User: How does this starting minibinder sit on its target, an SsgA family sporulation/cell division regulator from Streptomyces?

Target: MNTVLHDKLFMRLRDLPVLAHVSYDEDDPYAVRMAFTDGTRVYAEWRLDRGMLREGIRHEVGEGDVRVWPEDGVHIELCGEADFTVGRAALEHFLARTYEAVPEGDEHVDVDALVSRLLATS

Starting binder: GILKLLFIFRKKNEETGWKELYFEYLEFDSDDSRETIEARANQTLKDAKEQKKRPKEILILPPN

Model: The binder, built from three strands and a helix, has no reliably predicted placement on the target. All structures and binding effects here, however believable, are computed rather than measured.

User: Each round mutates the running best, initially this design. What does E38K do in the binder's helix?

Model: E38K is predicted to be neutral and is not kept. It reverses a charge, but the binder's placement is uncertain with either side chain.

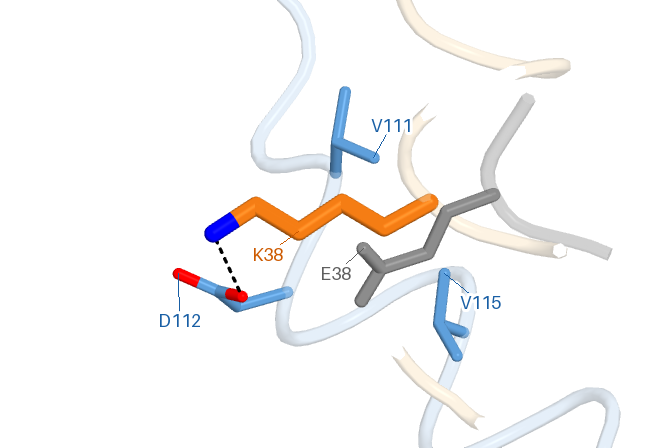
E38K is shown with target V111, D112 and V115, with the old side chain in gray, the new one in orange and target residues in blue. Throughout, dashed lines are the polar contacts of just the one model drawn; the description keeps to bonds found in a majority of the models.

User: What about R34V, in the same helix?

Model: R34V is computed to be unfavorable. A long, positive side chain becomes a short, branched one that generally suits helices less well, but neither version docks clearly enough to reveal a lost contact.

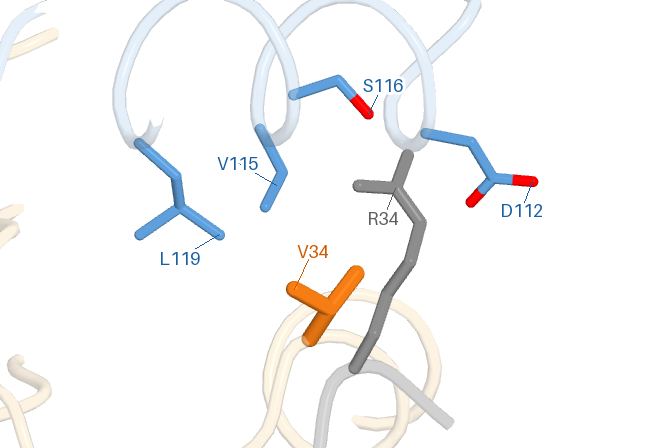
R34V is shown with target D112, V115, S116 and L119.

User: And I60W, in the binder's third strand?

Model: I60W is predicted to be deleterious. The position stays hydrophobic but gains a bulky ring. Crowding is possible, though without a dependable pose that is a guess.

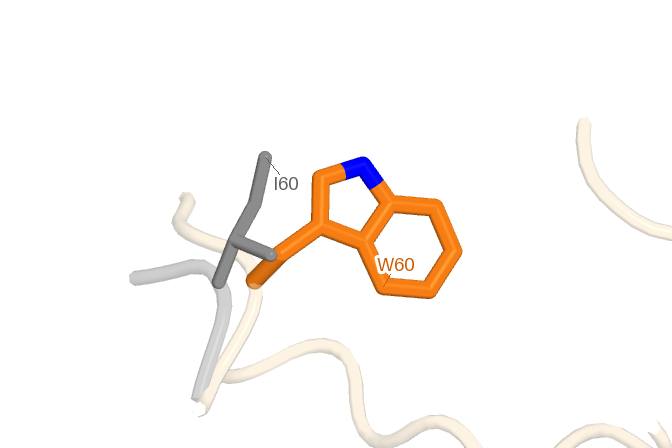
I60W is shown with the old binder overlaid on the new pose and no target residue near enough to draw.

User: How does F28E fare in the second strand?

Model: This mutation is computed to be unfavorable. Replacing an aromatic ring with a charge could cost hydrophobic packing, although the binding mode is unresolved before and after.

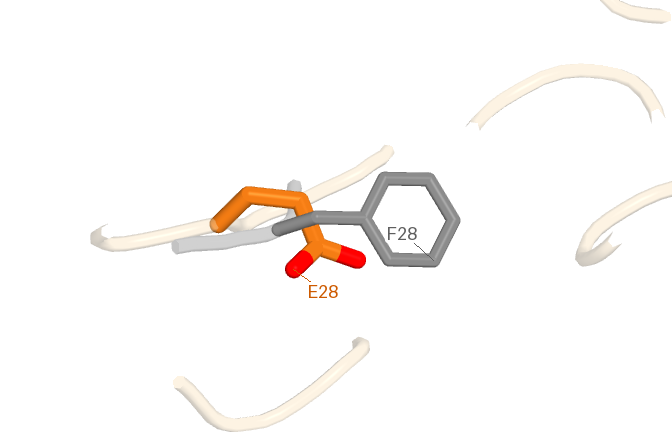
F28E is shown with the old binder overlaid on the new pose and no target residue in drawing range.

User: What happens with E57R, in the third strand?

Model: E57R is predicted to be deleterious. The side chain goes from negative to positive, and there are no trustworthy contacts to explain the result.

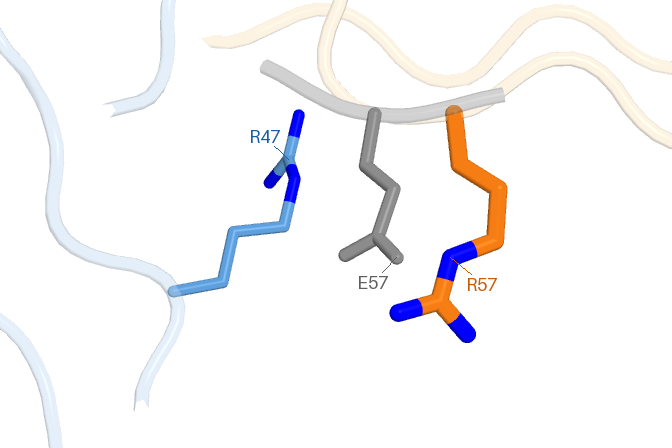
E57R is shown with target R47.

User: And E57G at that position?

Model: E57G is also predicted to be deleterious, with the placement still uncertain. Glycine removes the side chain and tends to loosen strands, but since arginine also does worse, the lost negative charge may be the shared cause.

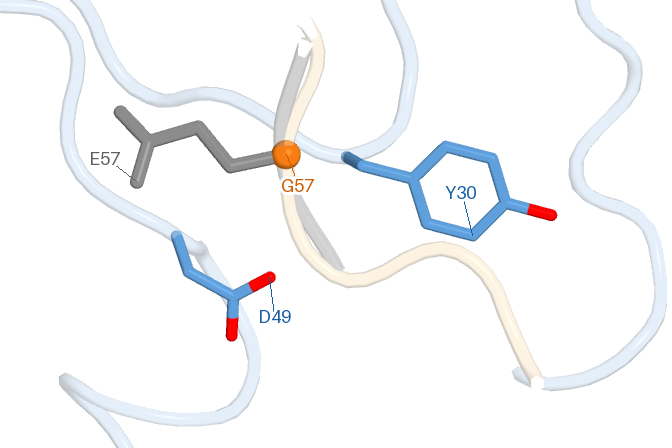
E57G is shown with target Y30 and D49, with the old binder overlaid on the new pose.

User: What does F28W do?

Model: F28W is computed to be unfavorable, and no clear docking emerges. Tryptophan keeps an aromatic ring in the second strand, so aromatic character alone seems insufficient to replace phenylalanine.

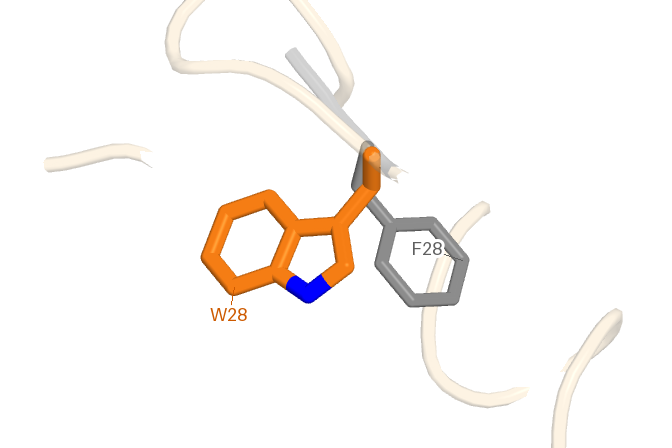
F28W is shown with the old binder superimposed on the new pose and no target residue near enough to draw.

User: How about F28L?

Model: F28L is predicted to be deleterious, again without a settled pose. With charged, larger aromatic and smaller aliphatic replacements all doing worse, phenylalanine's particular shape may matter.

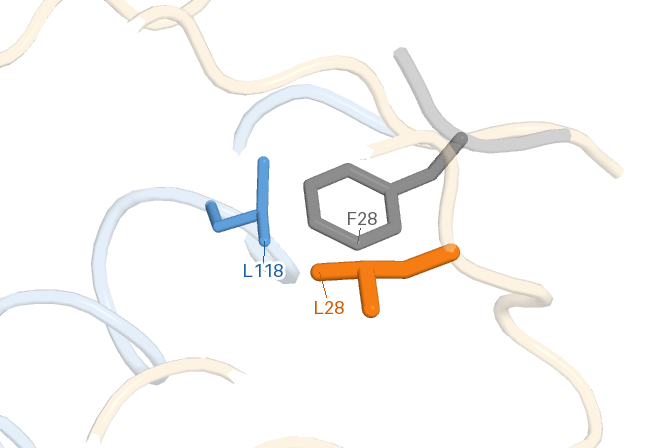
F28L is shown with target L118.

User: What comes of K56M, in the third strand?

Model: The change is computed to be unfavorable. Methionine keeps a long, flexible side chain but drops the positive charge. That charge may be useful, though neither model reliably identifies a partner.

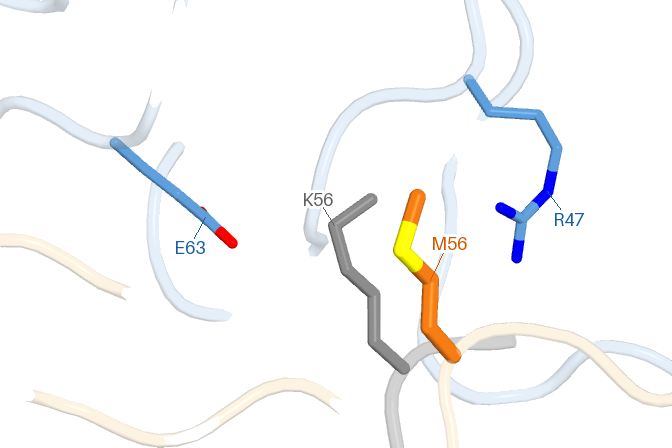
K56M is shown with target R47 and E63.

User: And L45R, in the helix?

Model: L45R is predicted to be deleterious. Arginine puts a charge where leucine offers a nonpolar surface. With the docking uncertain, the cost could lie in either the fold or the interface.

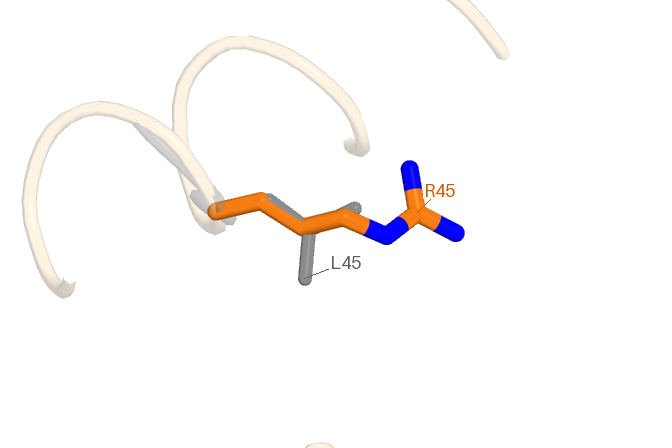
L45R is shown with the old binder superimposed on the new pose and no target residue in drawing range.

User: How does R34Y compare with the running best?

Model: R34Y is computed to be unfavorable, and the placement remains unclear. Tyrosine and valine differ greatly in shape yet both do worse, suggesting that this helix position benefits from arginine's charge or reach.

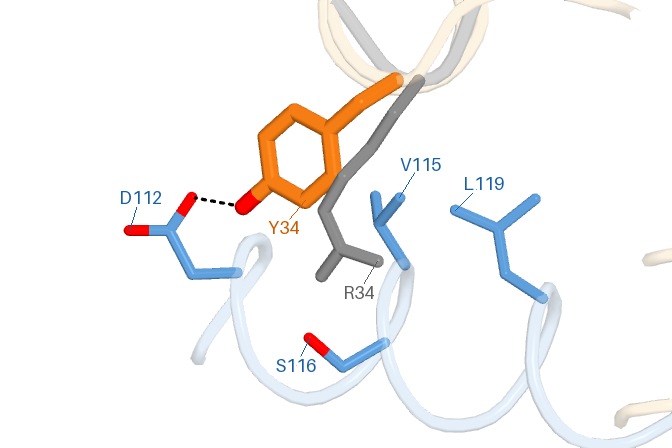
R34Y is shown with target D112, V115, S116 and L119.

User: What about E57Q?

Model: E57Q is predicted to be deleterious, so the starting design is still the running best. Glutamine keeps roughly glutamate's shape without its charge. This supports the inference that the acid matters, although no dependable contact shows why.

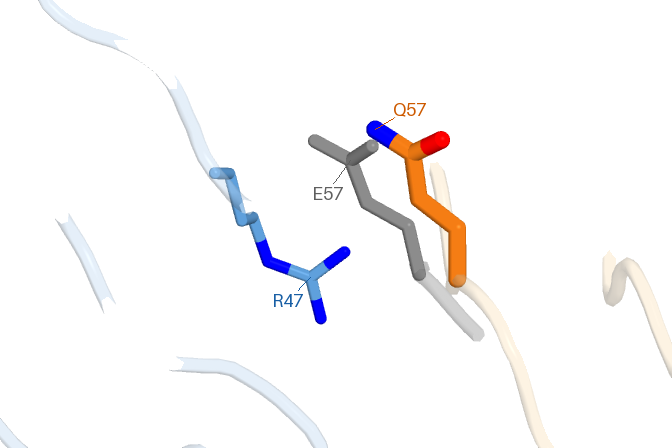
E57Q is shown with target R47.

User: What does G17N do in the second strand?

Model: G17N is predicted to be beneficial and joins the running best. The binder goes from an uncertain placement to a well-defined one, with its N17 resting against H59 in a target loop. The added side chain may help through that contact, or by restricting a flexible backbone.

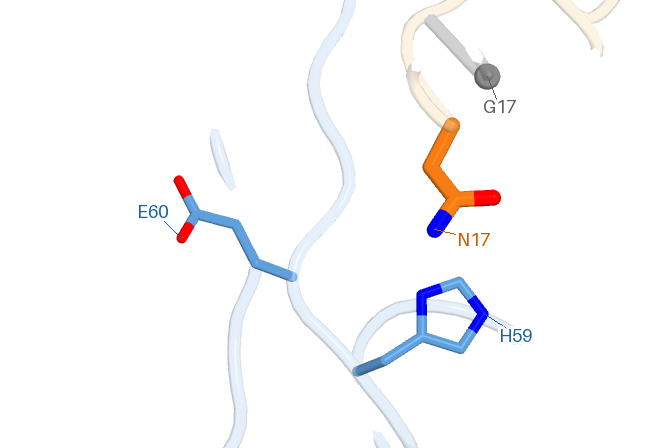
G17N is shown with target H59 and E60.

User: With N17 in place, how does L21N fare in the same strand?

Model: L21N is computed to be favorable and is carried forward. Binder L21 lies against target E63, whereas N21 only grazes it, and binder N17 loses its contact with target H59. These losses do not explain the gain. One possibility is that a polar amide suits the neighborhood of an acidic side chain better than leucine does.

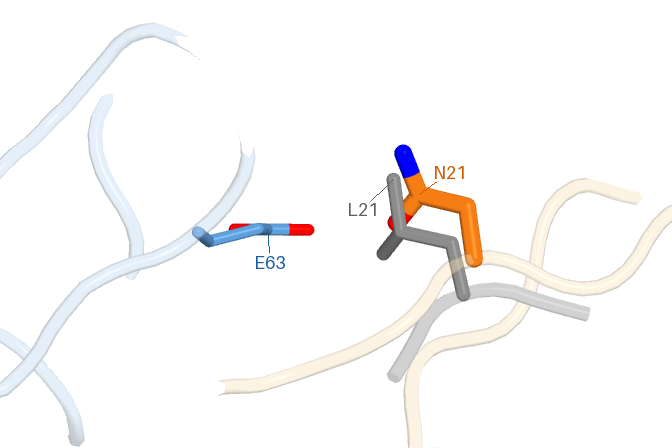
L21N is shown with target E63.

User: And P55S, in the third strand?

Model: P55S is predicted to be strongly deleterious and is discarded. Binder P55 nestles against target loop residues Y30 and V109, while the serine version has no reliable placement at all. Proline's ring offers a nonpolar surface suited to aromatic and aliphatic neighbors, and it also constrains the backbone. Small, polar serine probably gives up both advantages.

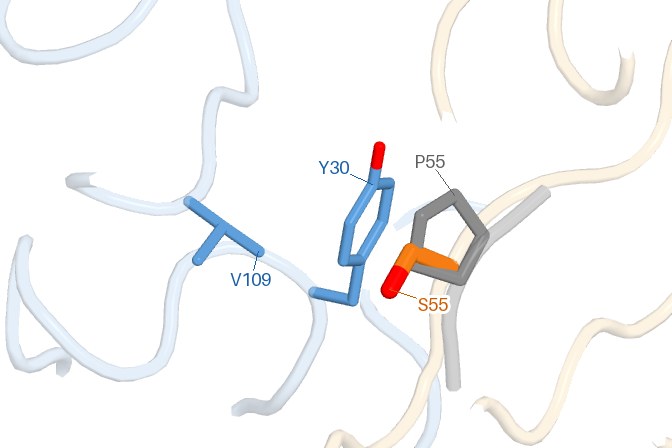
P55S is shown with target Y30 and V109.

User: What happens with K19Y, in the second strand?

Model: K19Y is computed to be strongly favorable and enters the running best. Binder K19 lies against target M52 and E63 and forms a salt bridge with target E55. Y19 keeps that packing, trades the salt bridge for a hydrogen bond to E55, and adds packing against target E55 and V61. The backbone-to-backbone hydrogen bond with target G62 persists. Tyrosine plausibly suits this mixed patch because its ring covers nonpolar surface while its hydroxyl can still engage the acid.

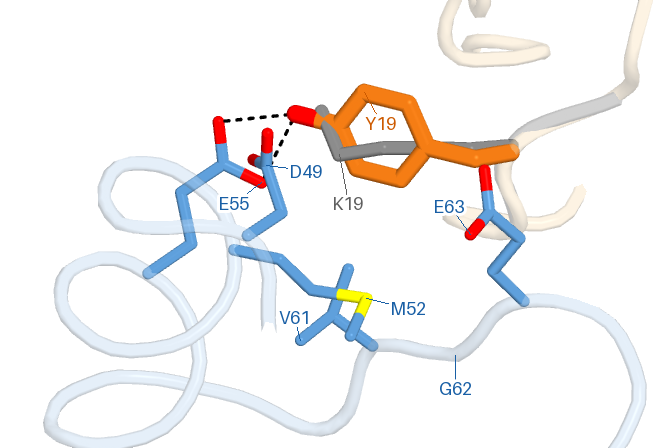
K19Y is shown with target D49, M52, E55, V61, G62 and E63.

User: Which design is best overall?

Model: It combines G17N, L21N and K19Y, has a confidently modelled interface, and is predicted to be far better than the start.

Final binder: GILKLLFIFRKKNEETNWYENYFEYLEFDSDDSRETIEARANQTLKDAKEQKKRPKEILILPPN

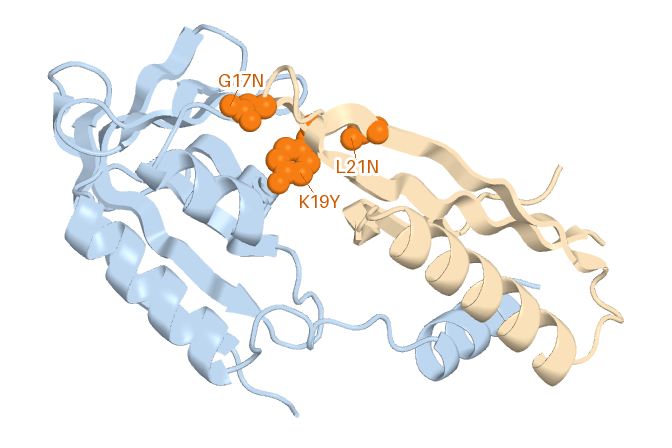
The whole final complex is shown with the target in pale blue, the binder in pale orange and the side chains that differ from the start as orange spheres.

User: What does this target want from a binder?

Model: The predictions favor aromatic and polar groups around the target's acidic patch. Binder Y19 covers target M52 and V61 and hydrogen-bonds to E55, while binder W18 lies against target G62, E63 and R67. In the final model, binder N21 hydrogen-bonds to target E63. Positive binder residues supply salt bridges: R10 to target D49 and E63, K12 to E55, R54 to D49, and K56 to E63.

They also favor nonpolar side chains along the target's C-terminal helix and nearby loops. Binder P55 meets target Y30 and V109, and binder L45 and I58 also contact V109. Binder L3, L5, F28 and I60 gather around target L118, and binder I37 touches target V115. Alongside them, binder R34 forms a salt bridge with target D112 and a hydrogen bond to S116. These final contacts may explain several earlier setbacks, although many of the positions are untested by mutation.

The predicted preference is therefore for a binder with N17, Y19 and N21 that keeps proline at 55 and the charges of R34, K56 and E57, though N17 and E57 have no evident final contact. The changes to avoid are charges at binder positions 28 and 45, resizing F28, extra bulk at 60 and, above all, serine in place of P55.